Designing a minibinder for a bacterial VWA domain

The target is a bacterial VWA domain-containing protein: MRRLPVFFVLDCSESMIGENLKKMTDGLQMIVGDLRKDPHALETAWVSVIAFAGVARTIVPLHEIASFYPPRLPVGGGTSLGAALRELTVQIDTQVRKTTHEAKGDWKPVVYLLTDGRPTDDTTAEVKRWKDHYASKVNLIAVGLGPSADLNILRQLTENVMLML

The starting binder: MKIRIEVVVDSGNGNDIFDIFKILLQLIKMIIRWYKKKDDDDDDDDDDLSTEEARRALKRIVRET

Modelled complex:
């Protein structure tokens, strides 16, 4: 059975404190709860959660949804998108199964990047590295959460940009 | 020339982060159904969903929401 890896890369900066963090946690629970209702989706979908603010950290490594429990999301200062991209690439390289001559690997992963702000770190090198080596390996959907989101940086990462206003 | 999908979700009274997650869920479900169909046809097992196909799916979900 080939897996569909789904990575949630979530901005947990100070502007997200309170209802926004709760809504993200509730959203994760709703997604997993709905997917569990379909036996095929239950066997196929695998979920990971990466949180970033001043640093980036994988909160949940790629995990089957049958036993996934939405984590407590950390809070921090800053919006280190460059660090988030670096951490994401580590998780792709180590967690996503590649096709071999003996077995089919995972389906092309889906990545959801959600952010409400502008990067506070230097993203230049990591954006170039992403575009050169990773952008074709996944379907990245970038979501700008409100008017402060830096759409210019998101458009450099993917053609699939959503804006919540 | 790049074609960009900019899907604007009204953040007024009815749209918030949770509503975004509903859209993300529908996309996951469409992708899973799309890949299940490819497995059942036993065609080209390496035929991943392209960026263009994901974009069209996302646009349809937003239009139908």
């Amino acid at each position: 059975m080939r897996r569909l890896p789904v990575f949630f890369v979530l901005d947990c900066s100070e502007s997200m404190i309170g209802e926004n963090l709760k809504k993200m946690t509730d959203g994760l629970q709703m997604i997993v709860g709905d997917l569990r209702k379909d036996p095929h989706a239950l066997e196929t979908a695998w979920v990971s959660v990466i949180a970033f603010a001043g640093v980036a950290r994988t909160i949940v490594p790629l995990h089957e949804i049958a036993s996934f429990y939405p984590p407590r999301l950390p809070v921090g200062g800053g919006t280190s998108l460059g660090a988030a991209l670096r951490e994401l690439t580590v998780q792709i390289d180590t967690q996503v199964r590649k096709t071999t001559h003996e077995a089919k690997g995972d389906w092309k992963p889906v990545v959801y990047l959600l952010t409400d702000g502008r990067p506070t770190d230097d993203t230049t090198a990591e954006v170039k590295r992403w575009k050169d080596h990773y952008a074709s390996k996944v379907n990245l959907i970038a979501v700008g959460l409100g008017p402060s989101a830096d759409l210019n940086i998101l458009r450099q990462l993917t053609e699939n940009v959503m804006l919540m206003l | 020339m790049k074609i960009r999908i900019e899907v604007v979700v009204d953040s007024g009274n009815g749209n918030d982060i949770f509503d975004i997650f509903k859209i993300l869920l529908q996309l996951i479900k469409m992708i899973i159904r799309w890949y299940k169909k490819k497995d059942d046809d036993d065609d080209d097992d390496d035929d991943d969903l392209s960026t263009e196909e994901a974009r069209r799916a996302l646009k349809r979900i937003v239009r139908e929401t």

All structures and binding outcomes here are computed, not measured.

Problem: What would you expect the binder substitutions Ile32→Val/Glu52→Asp to do to binding?

Solution: Probably nothing, so the starting design remains the baseline. Val32 keeps the target's Ala41 and trades Leu4 for His40, while Asp52 still sits near the like-charged target Glu159.

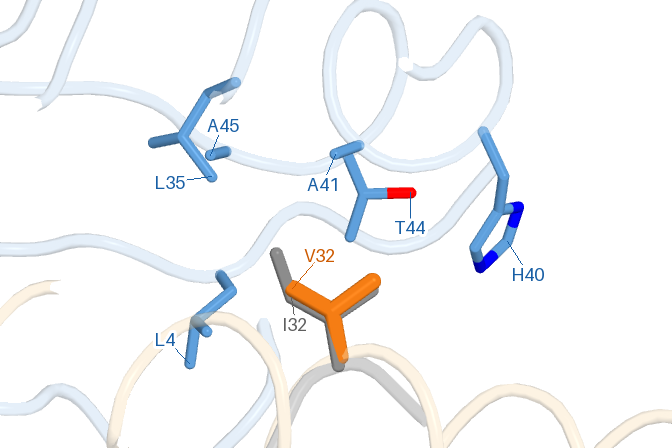
Ile32→Val near target Leu4, His40 and Ala41, with the old side chain gray, the new one orange and target residues blue. The close-ups each come from a single predicted structure, whose polar contacts are dashed; the text goes by what most predictions agree on, which may be fewer bonds.

Problem: How does Asp46→Leu/Asp48→Asn/Arg55→Ile compare with the baseline?

Solution: It probably matches the baseline, which stays. Asn48 loses a hydrogen bond to the target's Lys108 backbone but remains against that residue. Ile55 reaches target Glu159, and Leu46 finds no lasting partner.

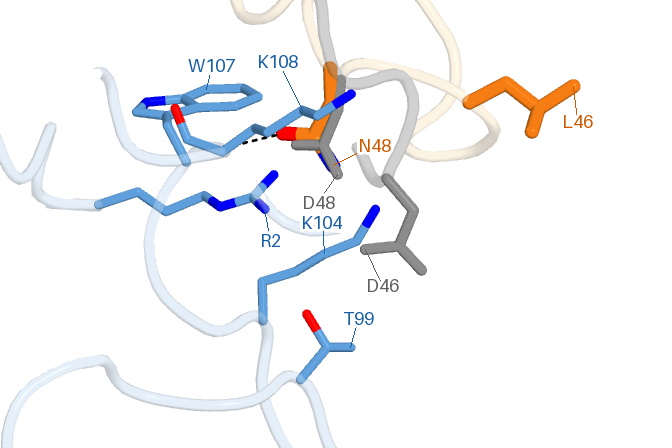
Asp48→Asn and Asp46→Leu with target Arg2, Lys104, Trp107 and Lys108.

Problem: What's the likely effect of Glu6→Ile/Val7→Ile/Val8→Ile?

Solution: A predicted gain in binding, and this candidate becomes the baseline. Ile6 exchanges a salt bridge to target Arg155 for nonpolar contact with Leu151, Arg155, Val161 and Met162. Ile7 keeps the backbone pairing with the target's strand, and Ile8 adds target Leu163. Covering this greasy strand plausibly helps, though no single substitution can take the credit.

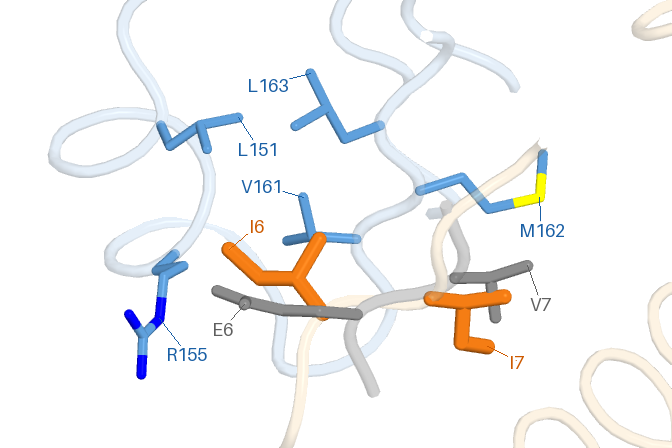
Glu6→Ile and Val7→Ile beside target Arg155, Val161, Met162 and Leu163.

Problem: Is binding preserved with Ile17→Leu/Leu49→Ile?

Solution: Yes, it is predicted to be essentially preserved, and the baseline stands. Leu17 loses target Met164 but still nestles among Asn20, Lys23, Met24 and Leu145. Ile49 retains the backbone hydrogen bond to target Asn139.

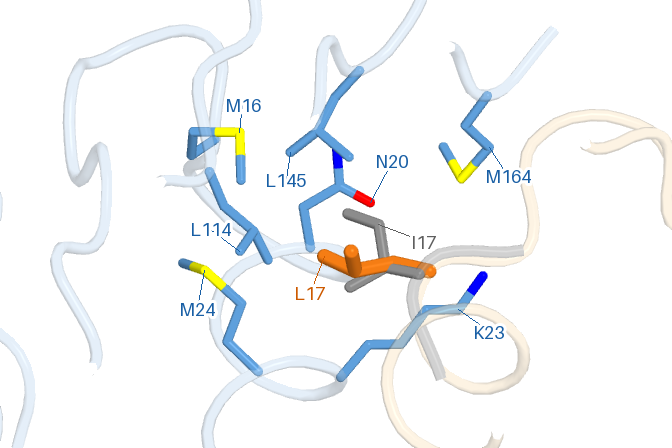
Ile17→Leu among target Asn20, Lys23, Met24, Leu145 and Met164.

Problem: What would you expect Ile17→Gln/Leu25→Asn to do to binding strength?

Solution: They are predicted to weaken it, so neither is kept. Gln17 leaves the pocket and only grazes target Lys23. Asn25 hydrogen-bonds to target Asp34 but loses Met30 and Leu35. Polar amides seem poor replacements on these largely hydrophobic patches.

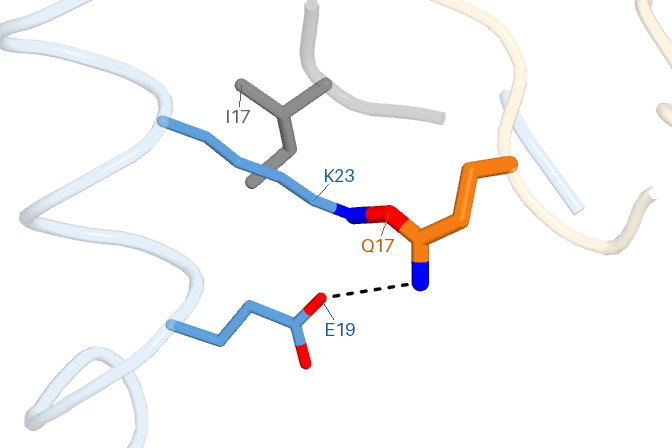
Ile17→Gln near target Glu19 and Lys23, with the old binder overlaid on the new pose.

Problem: How does Phe18→Trp/Leu24→Val measure up?

Solution: It probably underperforms the baseline and is dropped. Trp18 covers the same target residues as phenylalanine: Asp26, Gly27 and Met30. Val24 reaches target Phe8 and Ile31 but loses a backbone hydrogen bond to Tyr112. A larger ring or a β-branched residue might unsettle the helix's fit.

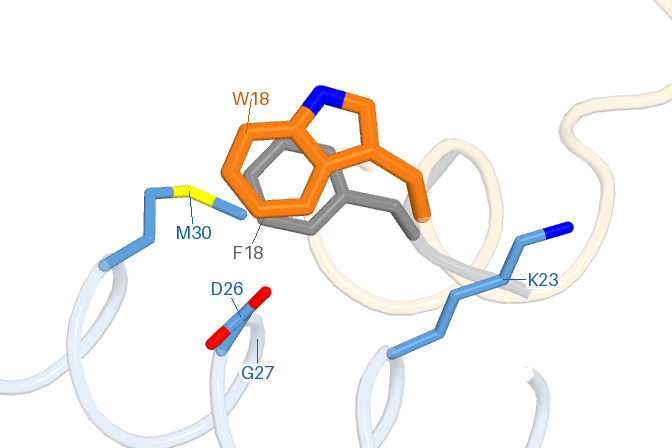
Phe18→Trp against target Asp26, Gly27 and Met30.

Problem: What is likely to follow from Asp10→Arg/Met30→Ala?

Solution: Binding is predicted to improve, and both are carried forward. Arg10 only brushes target Leu165, and binder position 30 has no stable target contact before or after. Elsewhere, the binder's Arg55 gains a hydrogen bond to target Asn160. The substituted residues' own contacts don't explain the gain.

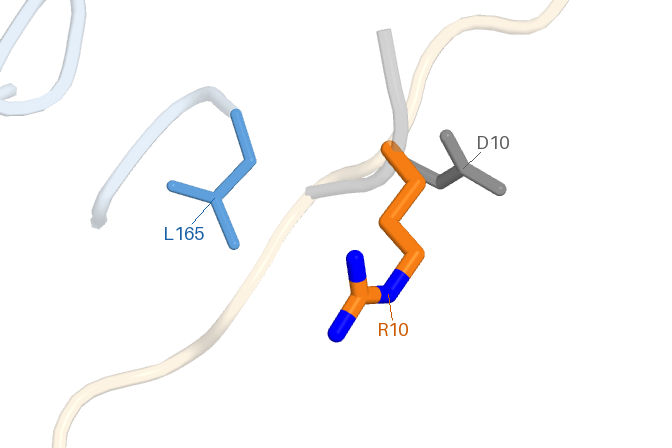
Asp10→Arg beside target Leu165.

Problem: Does binding survive Asp48→Asn/Thr51→Ser?

Solution: Yes, with little predicted change, so the baseline stays. Asn48 keeps the hydrogen bond to the target's Lys108 backbone this time. Ser51 adds hydrogen bonding to target Asn160, while the binder's Arg4 loses its salt bridge to target Glu159.

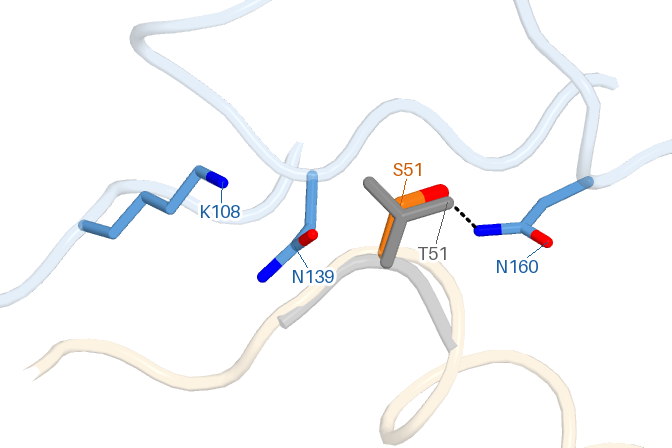
Thr51→Ser with target Lys108, Asn139 and Asn160.

Problem: What would you expect from Asn15→Lys/Leu27→Ile/Asp44→Leu?

Solution: Binding is predicted to weaken, and the candidate is set aside. Ile27 holds target Ile141 but loses Tyr112. Leu44 gives up a backbone hydrogen bond to target Lys104, and Lys15 loses a marginal contact with target Lys23. Any of these could contribute.

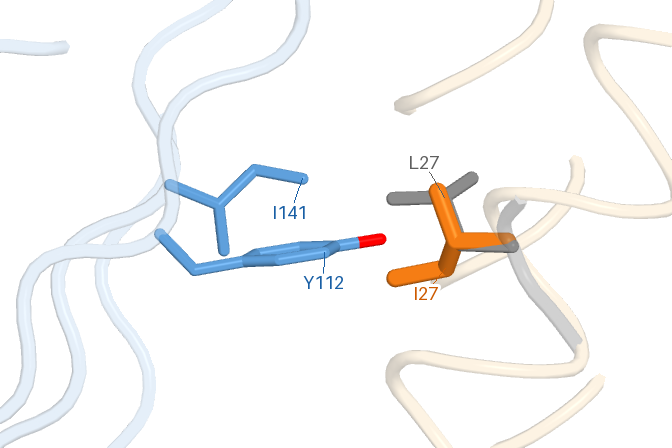
Leu27→Ile near target Tyr112 and Ile141.

Problem: How does Ile17→Met/Arg55→Ala fare against the baseline?

Solution: It probably falls short and is not kept. Met17 loses target Met164, as leucine did without evident cost. Ala55 cannot make arginine's hydrogen bonds to target Asn160 and the Glu159 backbone. That may be the costlier change, although replacing Arg55 was tolerated before those bonds appeared.

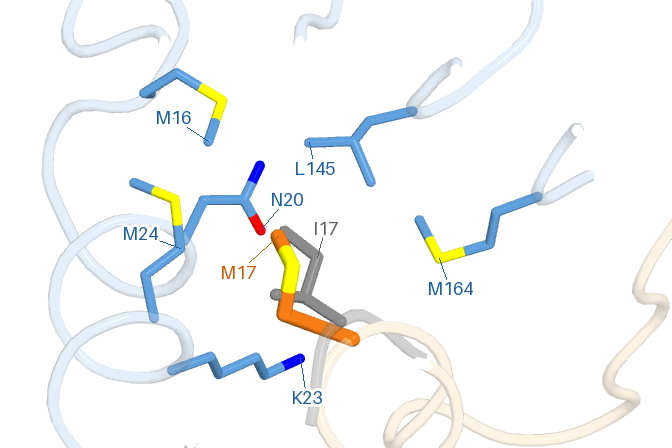
Ile17→Met among target Asn20, Lys23, Met24, Leu145 and Met164.

Problem: What's the likely effect of Arg10→Tyr/Asp48→Phe?

Solution: A large predicted loss in binding, so both are discarded. Tyr10 settles against target Leu165, but Phe48 loses both the hydrogen bond and the packing with target Lys108. Since asparagine was tolerated, position 48 may prefer a small polar side chain.

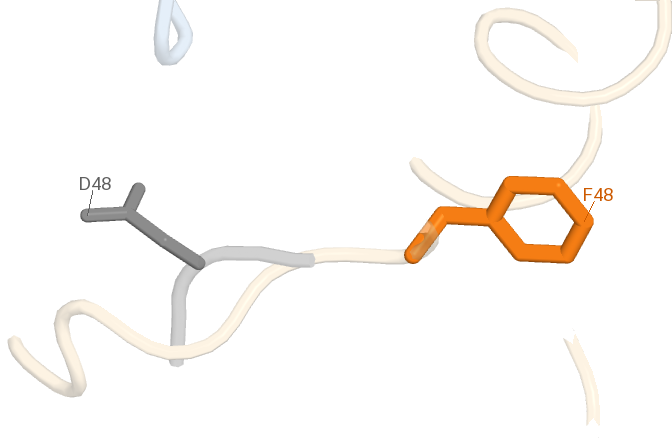
Asp48→Phe, with the old binder overlaid on the new pose and no target residue close enough to draw.

Problem: Is binding maintained with Ile23→Val/Ile32→Arg?

Solution: No, it is predicted to fall sharply, and the baseline stays. Val23 still touches target Met162. Arg32 keeps target Leu4 and Ala41, adding a salt bridge to Asp38 and a hydrogen bond to His40. Those bonds may not repay placing a charge in a partly nonpolar site, though the smaller Val23 could also matter.

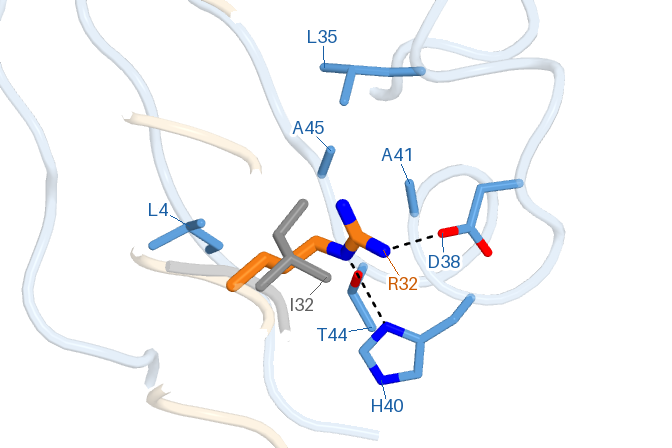
Ile32→Arg among target Leu4, Asp38, His40 and Ala41.

Problem: What, if anything, would you expect Ile17→Leu/Asp47→Arg to do to binding?

Solution: Probably nothing, leaving the baseline in place. Leu17 again keeps most of isoleucine's contacts. Position 47 only skims target Trp107 with either charge, which may be why the reversal passes unnoticed.

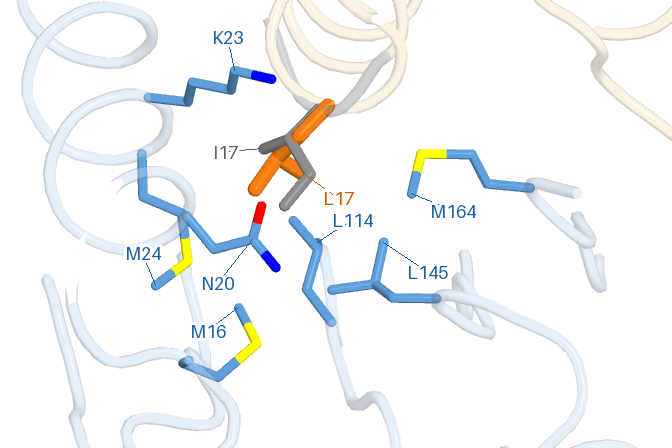
Ile17→Leu with target Asn20, Lys23, Met24 and Leu145.

Problem: How does Leu25→Glu/Ala54→Asn/Leu58→Lys compare?

Solution: It probably underperforms the baseline by a wide margin and is dropped. Glu25 loses target Met30 and Leu35 and puts a negative charge beside Asp34. Lys58 abandons target Ile141 and Met162, and Asn54 loses alanine's faint contacts. Charging these hydrophobic positions is the likeliest cause.

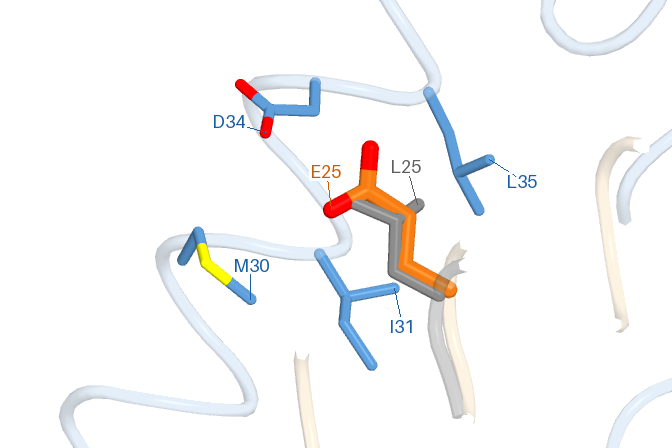
Leu25→Glu near target Met30, Ile31, Asp34 and Leu35.

Problem: What is the likely result of Asp47→Lys/Leu49→Ile?

Solution: A large loss is predicted, so neither is kept. Lys47 drifts from target Trp107, and Ile49 loses the backbone hydrogen bond to target Asn139. Yet Ile49 and a positive charge at 47 were each tolerated earlier, so the size of the drop is hard to explain.

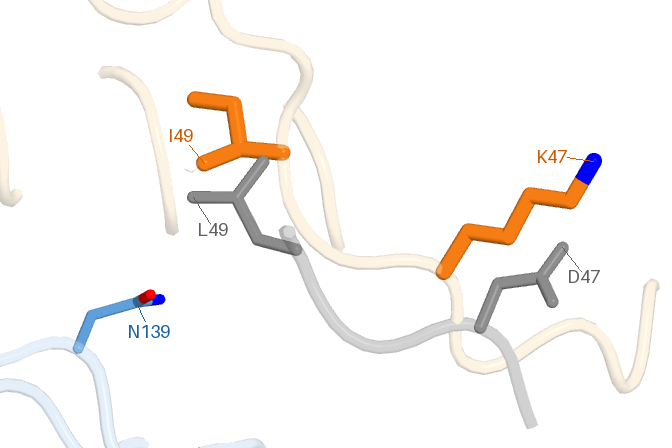
Leu49→Ile and Asp47→Lys near target Asn139.

Problem: Does binding hold up with Lys22→Gln/Tyr35→Thr?

Solution: No, it is predicted to be much reduced, and the baseline stands. Gln22 still meets target Met30, and Thr35 still meets Trp107. Threonine may cover the tryptophan less well than an aromatic ring does, but the contacts don't settle the cause.

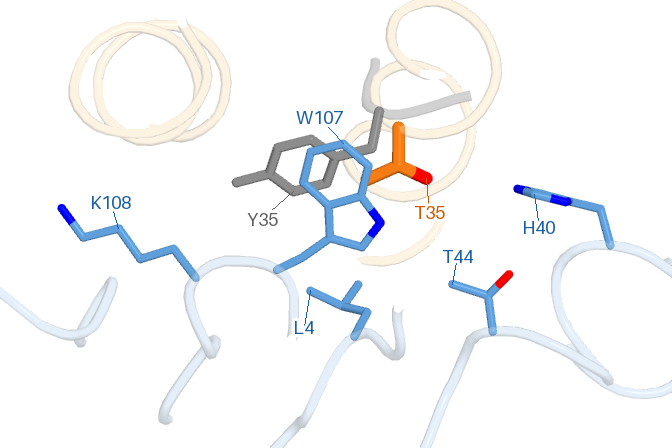
Tyr35→Thr near target Leu4, His40 and Trp107.

Problem: What would you expect Ile5→Pro/Ile32→Leu to do?

Solution: The pair is predicted to strengthen binding, and this candidate becomes the baseline. Leu32 keeps target Leu4 and Ala41 and also reaches Thr44. Pro5, like isoleucine, hardly meets target Arg155, but the binder's Met1 now lies against target Gln156, Leu157 and Thr158. Better filling at 32 or a stiffer N-terminal loop could be responsible.

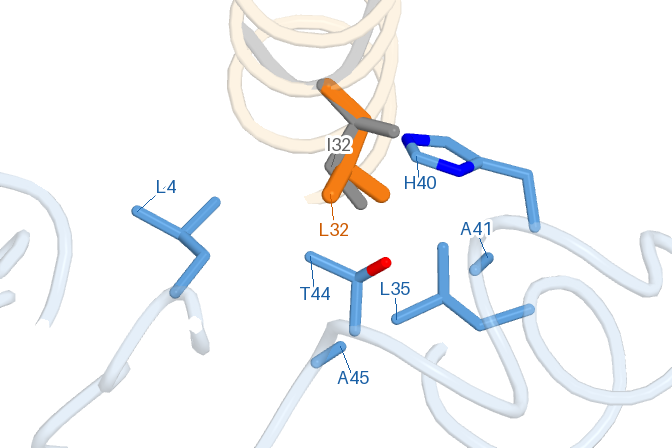
Ile32→Leu among target Leu4, Ala41 and Thr44.

Problem: How does Arg4→Leu/Asn15→Arg stand against the baseline?

Solution: It probably underperforms and is not adopted. Arg15 reaches target Met164 and Leu165, but Leu4 forfeits the salt bridge to target Glu159, and the binder's Met1 loses its new contacts. That salt bridge has vanished harmlessly before, so it may not be the whole explanation.

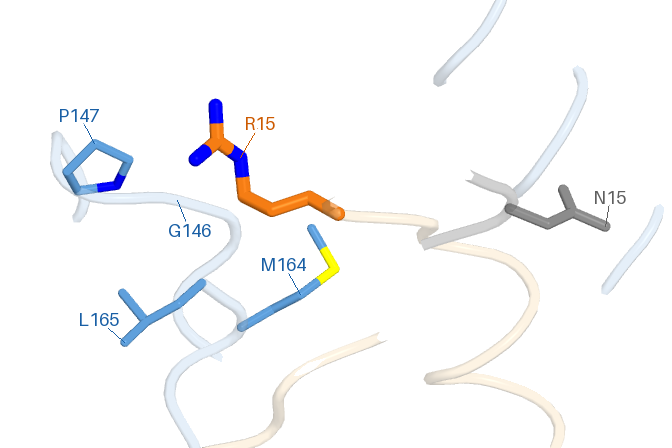
Asn15→Arg near target Met164 and Leu165, with the old binder overlaid on the new pose.

The best design carries Ile5→Pro/Glu6→Ile/Val7→Ile/Val8→Ile/Asp10→Arg/Met30→Ala/Ile32→Leu and is predicted, with a confidently modelled interface, to bind far better than the start: MKIRPIIIVRSGNGNDIFDIFKILLQLIKAILRWYKKKDDDDDDDDDDLSTEEARRALKRIVRET

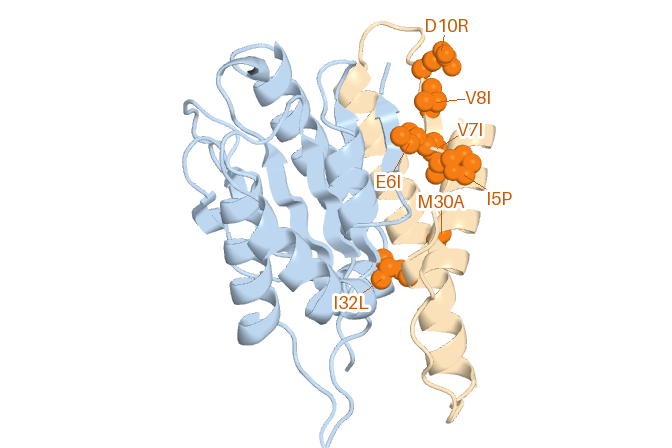
The final complex, with the target pale blue, the binder pale orange and side chains that differ from the start as orange spheres.

The predictions favor a hydrophobic binder helix alongside a short strand. Binder positions 7 and 9 pair through their backbones with target Val161, Leu163 and Leu165, and isoleucines at 6 to 8 cover that edge. On the helix, position 17 suits isoleucine or leucine, 25 suits leucine, and 32 suits an aliphatic residue, with leucine in the best design. Phe18, Leu24, Leu27, Tyr35 and, on the second helix, Leu58 are best retained, though each was changed only alongside other residues. The binder's Phe21 and Ile28 also sit in the hydrophobic interface but are untested.

At the rim, the predictions favor a small polar residue at binder position 48 for target Lys108, and arginines at 4 and 55 for target Glu159 and Asn160. They disfavor polar or charged side chains at 17, 25, 32 and 58, even when these bring a new hydrogen bond or salt bridge.